Editing a nanobody against a Lactobacillales deaminase

The target is a CMP/dCMP-type deaminase domain-containing protein from Lactobacillales.

Target sequence: MNNIWQSMYQTATTCNEPREISKTIYTGSVAACIATADNHLYTGISIDTACSIGFCAERNAIGSMLTDGQNKLTKVLAVKDGQVIMPCGVCRELMMQIDPNIKVLTSINPLKTVALNKLMPNYWM

Starting nanobody, numbered sequentially along its chain: EVQLVESGGGLVQAGGSLRLSCAASGFTISDYAPYWYRQAPGKEREWVAAIGKRGTTYYADSVKGRFTISRDNSKNTVYLQMNSLKPEDTAVYYCNVFQVLRHGGYETYWGQGTQVTVSS

Predicted structure:
């Protein structure tokens, strides 16, 4: 039996296969899955580079969602080495400007979530 | 007909070993990422192990160092080698395969499960 969070977790972990794509670029160390209000899923993988010009898995997934014409982001998770991790500050900032009520997965077993705005106290807006 | 069939479960004493097999039919297992889950009585189903299409493996903390997931694409089969078994490993073990689809979404299949009982 899969609930939406289990499906999202498997979507992300299935893409969480790190690989070198050039001498200075490594991809897939983190994978993310996001869901829209109607539970349409988007995934993204991290791009890590020399000179720090890459981007997070979550921003990759959000770019795909926006390209597809969707913007009602409601759920996010990210995994590294198959383990749920918290979004970085840059990803939290982007998501806050989309919707402060986005649910962020903090644990898959047991299942736990937190509202994004709880991760950004005293937010500037 | 698409099927996943688990086998290799049974009763074993603590400290013992079992090898679970999951044979796929009706589809090509190499197109998917295999997972093992387990469910003890009265508890939620929990993830145990995963192996990616390129061979990357992941394990739940509770089984790291004791369990090994593997696959044999020529036999269309995935395995779970379970060593140093503990009574808390007692559960029904489920084979699952998962594929992320090109335009969003996913495809997944589940087996019916195999019972593992670890006695003290």
């Amino acid at each position: 039996m899969n609930n939406i969070w289990q499906s999202m977790y498997q979507t992300a972990t299935t893409c969480n296969e790190p690989r070198e794509i050039s001498k200075t670029i490594y991809t897939g160390s983190v994978a993310a899955c996001i869901a829209t209000a109607d539970n349409h899923l988007y995934t993204g993988i991290s791009i890590d580079t020399a000179c720090s010009i890459g981007f997070c898995a979550e921003r990759n997934a959000i770019g795909s969602m926006l390209t597809d014409g969707q913007n009602k982001l409601t759920k996010v998770l990210a995994v590294k080495d198959g383990q749920v991790i918290m979004p970085c500050g840059v990803c939290r900032e982007l998501m806050m400007q989309i919707d402060p009520n986005i649910k962020v997965l903090t644990s898959i077993n047991p299942l736990k979530t937190v509202a994004l705005n709880k991760l950004m106290p005293n937010y500037w807006m | 007909e698409v099927q996943l069939v688990e086998s290799g479960g049974g009763l074993v004493q603590a400290g013992g070993s079992l090898r679970l097999s999951c044979a796929a039919s009706g589809f090509t297992i190499s197109d998917y990422a295999p997972y093992w889950y387990r469910q003890a009585p009265g508890k939620e189903r929990e993830w145990v192990a995963a192996i990616g299409k390129r061979g990357t493996t992941y394990y739940a903390d509770s089984v790291k160092g004791r369990f090994t997931i593997s696959r044999d694409n020529s036999k269309n089969t995935v395995y779970l080698q379970m060593n140093s078994l503990k009574p808390e490993d007692t559960a029904v073990y489920y084979c699952n395969v998962f594929q992320v689809l090109r335009h969003g979404g996913y495809e997944t299949y589940w087996g019916q499960g195999t019972q593992v009982t670890v006695s003290s």

Every structure and binding effect described here is computed rather than measured.

The first mutant carries G52→L in CDR2, and the prediction is that binding is up. Glycine only grazes the target's E17, whereas leucine rests against its T13, T14 and E17. The binder's Y35 gives up a hydrogen bond to target T13, but filling the space beside these residues with a nonpolar side chain probably outweighs that loss. This mutant becomes the incumbent, the design against which the next is judged.

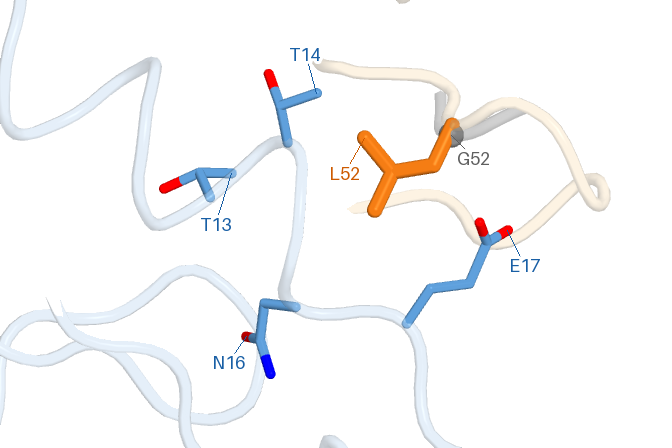
Close-up of G52→L, with the old residue in gray, the new side chain in orange and target T13, T14, N16 and E17 in blue. Dashes in these pictures mark polar contacts in a single prediction; a bond that most other predictions lack is treated as absent in the text.

The mutant with P34→G in CDR1 and T57→A in CDR2, modelled with the target, appears to be a stronger binder. Neither position touches the target steadily, before or after. The binder's E46 settles against target N109, while the backbone of its G55 and T56 loses hydrogen bonds to target E17. These contacts do not explain the gain, and neither edit can be credited alone. Both pass into the incumbent.

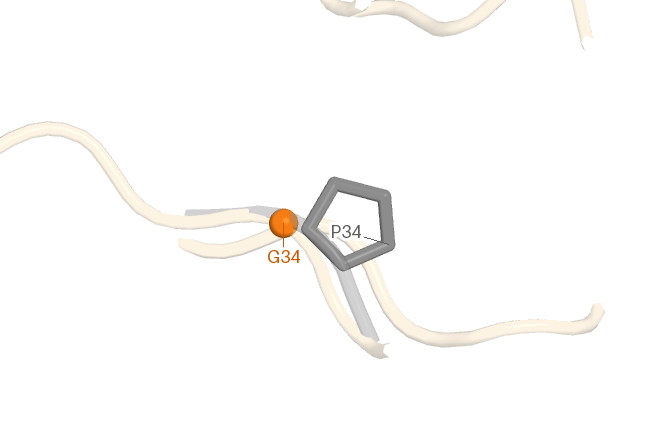
Close-up of P34→G, with no target residue near enough to draw.

With Y35→R, A50→S, R54→L and F98→L, predicted affinity decreases sharply. In CDR1, Y35 lies against the target's helix and hydrogen-bonds to its Q10 and T14, which arginine only brushes. In CDR3, leucine trades the contacts of F98 with target S7, Q10 and T11 for one with T14. S50 has no steady partner, and L54 reaches target E17 and R19. Removing both rings from the helix is a likely cause, and the incumbent stays.

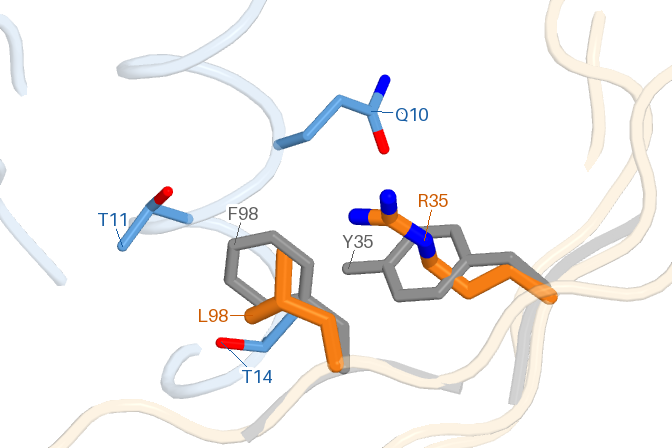
Y35→R and F98→L beside target Q10, T11 and T14, with the old binder laid onto the new pose.

Introduced together, Y35→W, Y58→K, F98→E and Y106→Q produce a predicted loss in binding. W35 still covers the helix but lacks tyrosine's hydrogen bonds to the target backbone. K58 in CDR2 bonds to target N16 but leaves D81 and G82, and Q106 in CDR3 keeps target L41 but loses S7. E98 adds hydrogen bonds to target T11 and T14, yet these apparently cannot make up for the lost aromatic contacts. The edits are dropped.

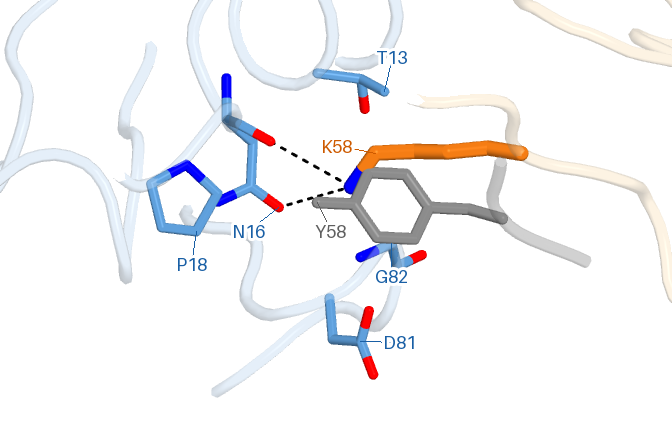
Y58→K among target T13, N16, P18, D81 and G82.

For Y35→T with R54→Y, the computed call is that binding is down. Threonine is too short to reach the target, so all of the tyrosine's contacts with the helix vanish, and the binder's A33 and Y37 lose contacts there too. Y54 lies against target E17 and R19, and the neighboring CDR2 backbone gains hydrogen bonds to E17. The gap at position 35 is the likelier cause, and the incumbent is unchanged.

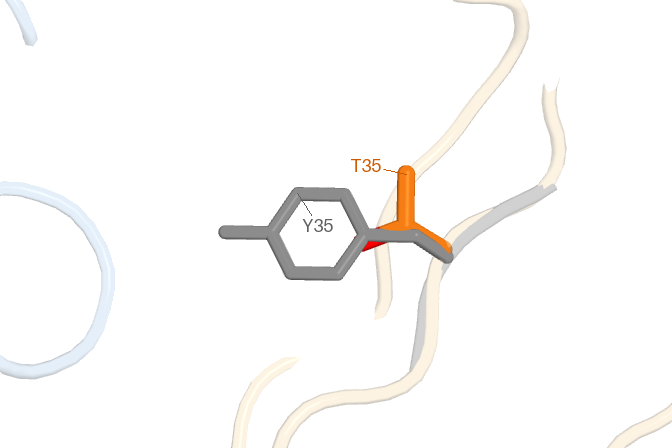
Y35→T, with the old binder laid onto the new pose and no target residue near enough to draw.

Modelled with the target, the mutant carrying L52→Y, R54→H, F98→L and V100→L looks like a far weaker binder. It finds no reliable binding position, so its contacts cannot be interpreted. In the incumbent, L52 sits against target T14 and E17, and V100 in CDR3 against T11, T14 and C15. Larger side chains might crowd these spots, but that is a guess, and the mutant is set aside.

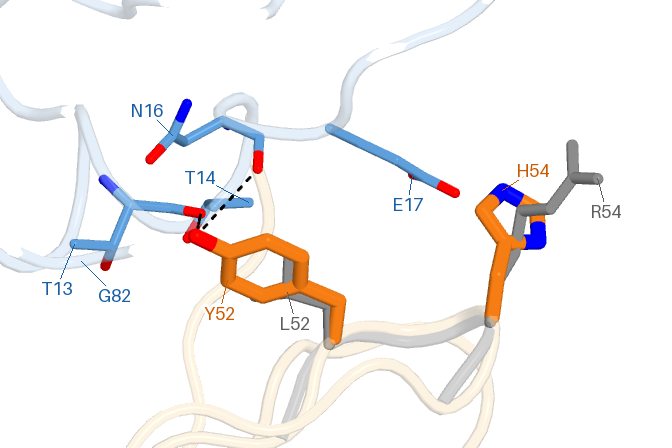
L52→Y and R54→H near target T13, T14, N16, E17 and G82.

The Q99→K mutant's predicted affinity is maintained. Neither glutamine nor lysine at this CDR3 position makes steady contact with the target, which may be why the added charge is tolerated. Some contacts shift elsewhere to no net effect, and the incumbent remains.

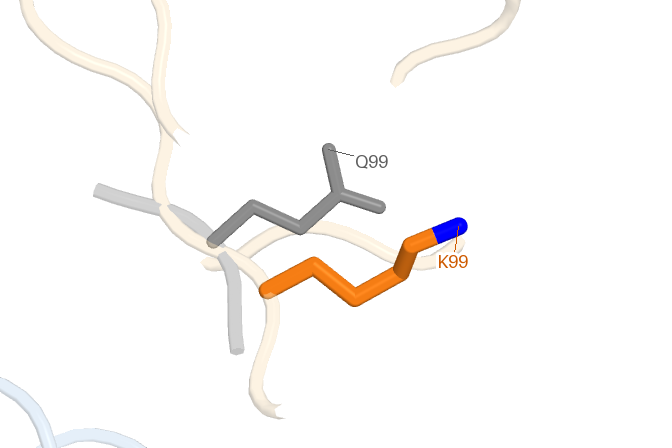
Close-up of Q99→K, with no target residue near enough to draw.

Placed in the incumbent, F98→V and Y106→H produce a large predicted loss in binding. Valine holds on to target Q10 but no longer reaches S7 or T11. Histidine still touches target L41 but loses both the packing and the hydrogen bond that tyrosine makes with S7. Both edits shorten CDR3's reach and leave S7 without these partners, which plausibly accounts for the result. Neither is kept.

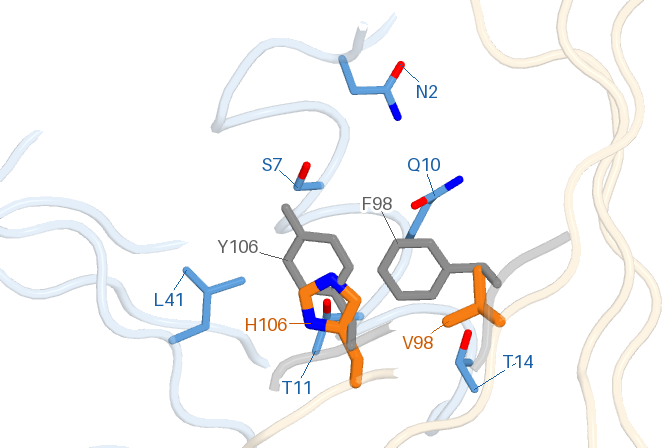
F98→V and Y106→H beside target N2, S7, Q10, T11, T14 and L41.

The prediction for Y58→N with V100→Q is that binding is far down. Y58 spans two target loops, bonding to the backbone of N16 while touching D81 and G82, and the shorter asparagine lets go of N16. Q100 finds a hydrogen bond to target T43 but abandons T14 and C15. The binder's Y35 also loses its bonds to target T14, so the grip on this end of the helix seems to loosen as a whole. The incumbent stands.

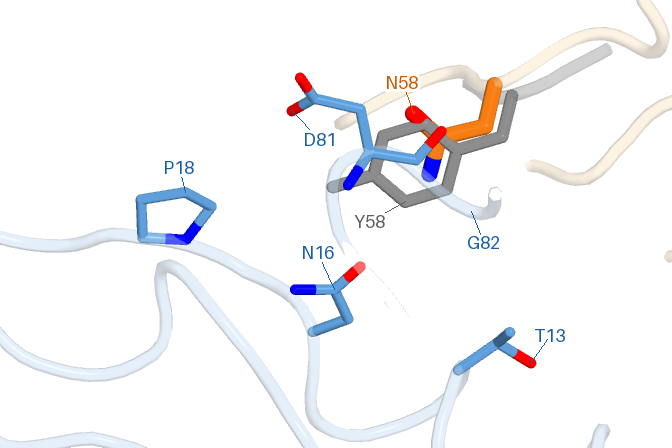
Y58→N among target T13, N16, P18, D81 and G82.

In the modelled complex, the D31→T mutant seems no different as a binder. This CDR1 position has no steady target contact with either side chain, so removing its negative charge apparently matters little. The edit is not taken up here.

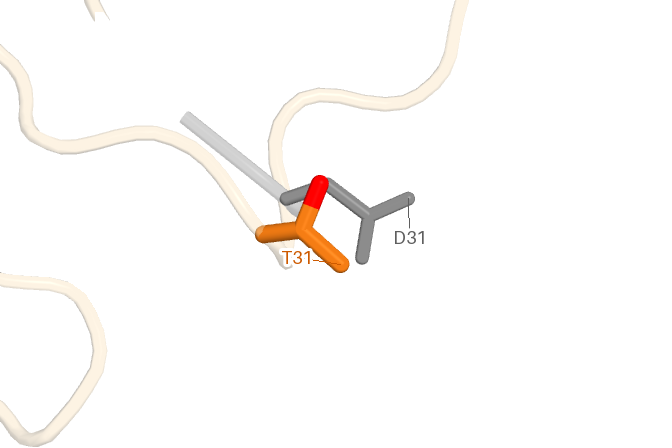
Close-up of D31→T, with no target residue near enough to draw.

Computed affinity decreases steeply for the mutant with A33→G, L52→V, R54→L and Y106→L. Glycine removes the methyl group that A33 in CDR1 sets against target T14, and L106 keeps target L41 but loses S7. V52 and L54 both still reach target E17. The binder's Y35 and V100 also lose contacts with target T14, suggesting that trimming these side chains weakens the fit along the helix. The mutant is discarded.

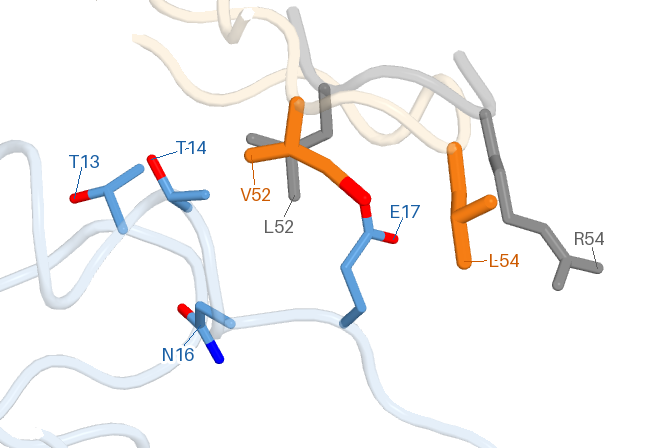
L52→V and R54→L near target T13, T14, N16 and E17.

Added to the incumbent, L52→R and G104→R bring a large loss in predicted binding. R52 touches target E17 without forming a salt bridge and loses leucine's contact with T14. In CDR3, where G104 only skims target L41, arginine reaches Y42 and forms a salt bridge with D68. That attractive pairing does not rescue the mutant, perhaps because a long, charged side chain fits poorly at position 52. The incumbent holds.

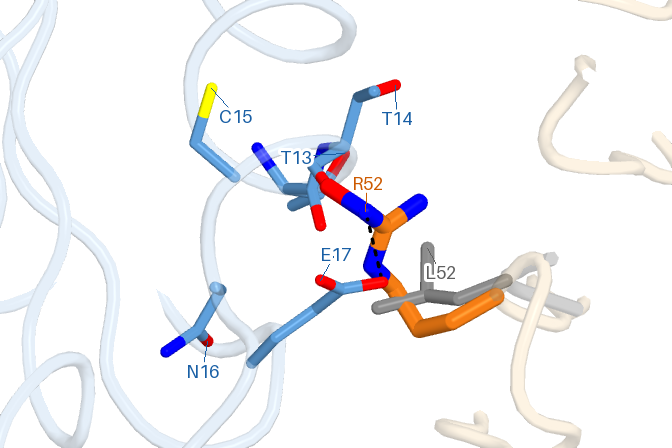
L52→R among target T13, T14, C15, N16 and E17.

For A33→S with Q99→T, the computed call is that binding is flat. Serine preserves alanine's contact with target T14 and adds a hydrogen bond to it, while T99 stays clear of the target. The binder's V100 loses touch with target C15. A new hydrogen bond may gain little when it merely replaces one to water, and neither edit is adopted.

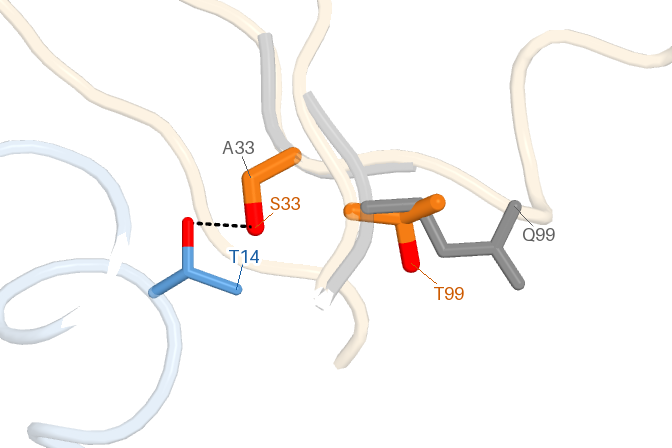
A33→S and Q99→T, with target T14 drawn.

The mutant combining L52→E, Y58→N, F98→Y and V100→T appears, when modelled, to be a much weaker binder. E52 puts a negative charge beside the target's acidic E17 and loses T14. N58 again releases target N16, and T100 retains only target T11. Y98 keeps phenylalanine's contacts and adds hydrogen bonds to target S7 and T11, but any benefit is hidden, probably by the charge repulsion and lost packing. The incumbent is retained.

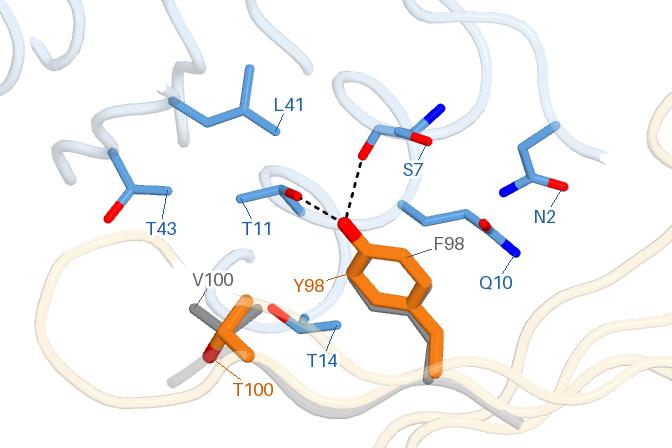
F98→Y and V100→T beside target N2, S7, Q10, T11, T14, L41 and T43.

With Y58→N, N96→T, F98→H and Y106→E, predicted affinity falls a long way. N58 loses target N16, and T96 in CDR3 cannot reproduce asparagine's hydrogen bond to target Q10. H98 and E106 bond to target T14 and T11 respectively, but both leave S7, and E106 leaves L41 as well. New polar contacts again seem a poor exchange for broad aromatic packing, and the edits are dropped.

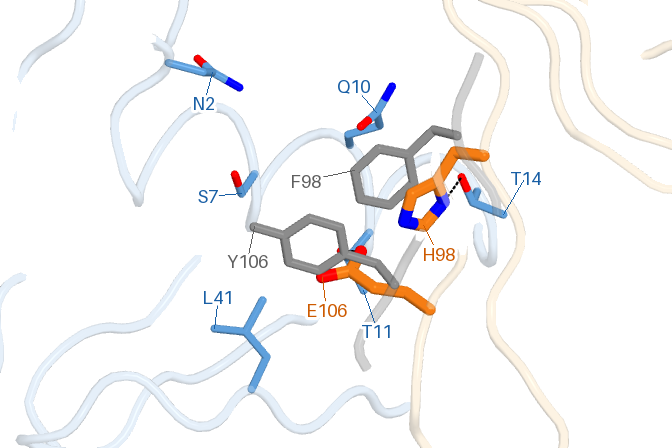
F98→H and Y106→E beside target N2, S7, Q10, T11, T14 and L41.

Introduced into the incumbent, D31→T, R54→H, Q99→K and G105→D produce a predicted gain in binding. H54 lies against target E17 just as arginine does, and the other edited positions have no steady target contact. D31→T and Q99→K each make no difference alone, which points to R54→H, G105→D or the combination, though the contacts reveal no mechanism. This mutant becomes the incumbent with all four edits.

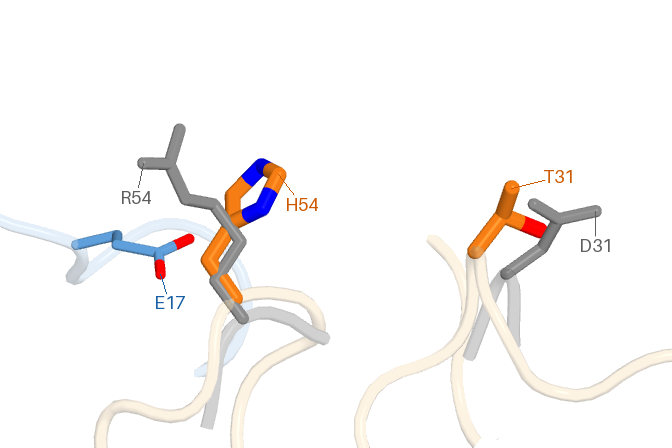
R54→H and D31→T, with target E17 drawn.

The prediction for K53→Q, Y58→N, V100→P and Y106→W is that binding is sharply down. The nanobody shifts on the target. Q53 in CDR2 engages target E17, and W106 still covers target S7 and L41, though without tyrosine's hydrogen bond. N58 leaves target N16 for contacts along D81, G82 and Q83, and P100 keeps only T14. With the binder's A33 and Y35 also losing helix contacts, the shifted fit is probably poorer, and the incumbent stays.

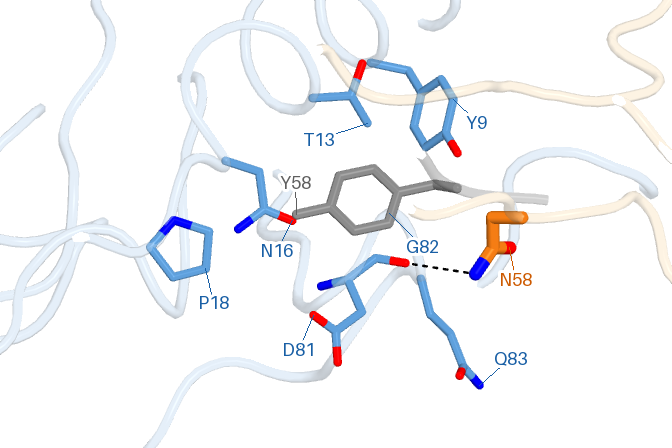
Y58→N among target Y9, T13, N16, P18, D81, G82 and Q83.

The best design overall carries D31→T, P34→G, G52→L, R54→H, T57→A, Q99→K and G105→D. It is predicted to bind far better than the starting nanobody, with a confidently modelled interface.

Final sequence: EVQLVESGGGLVQAGGSLRLSCAASGFTISTYAGYWYRQAPGKEREWVAAILKHGTAYYADSVKGRFTISRDNSKNTVYLQMNSLKPEDTAVYYCNVFKVLRHGDYETYWGQGTQVTVSS

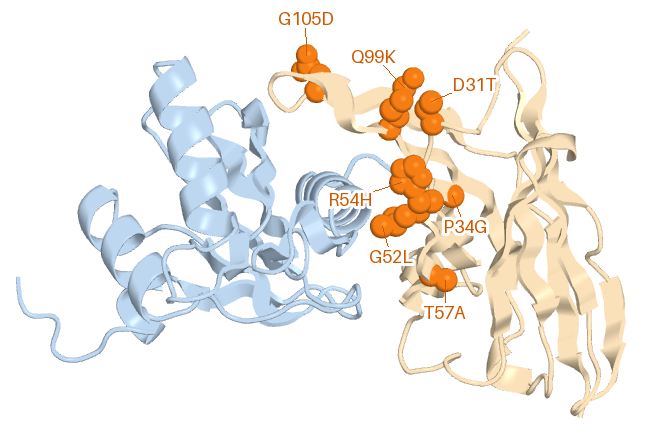
The whole final complex, with the target in pale blue, the binder in pale orange and the side chains that differ from the start as orange spheres.

The predictions favor a binder that covers the target's helix from Q6 to C15 and holds the loops beside it. The binder's Y35 and Y58 each combine a broad ring with hydrogen bonding to the target backbone, at the helix and at N16 respectively. Its F98 lies over target Q10 and T11, and its Y106 links target S7 and L41. Its Y37 and N96 add hydrogen bonds to target Q6 and Q10. Every mutant that replaces Y35, Y58, F98 or Y106 is predicted to bind worse, although each carries other edits too.

Around target T14, the predictions favor modest nonpolar side chains on the binder: leucine at 52, the only gain traced to a single edit, valine at 100, and alanine at 33, where serine also seems acceptable. Binder positions 31 and 99 tolerate the changes tried, and edits away from the contact surface can accompany gains. The predictions argue against shrinking the interface aromatics, placing a charge at position 52, especially a negative one beside target E17, and giving up close packing for an extra hydrogen bond or salt bridge.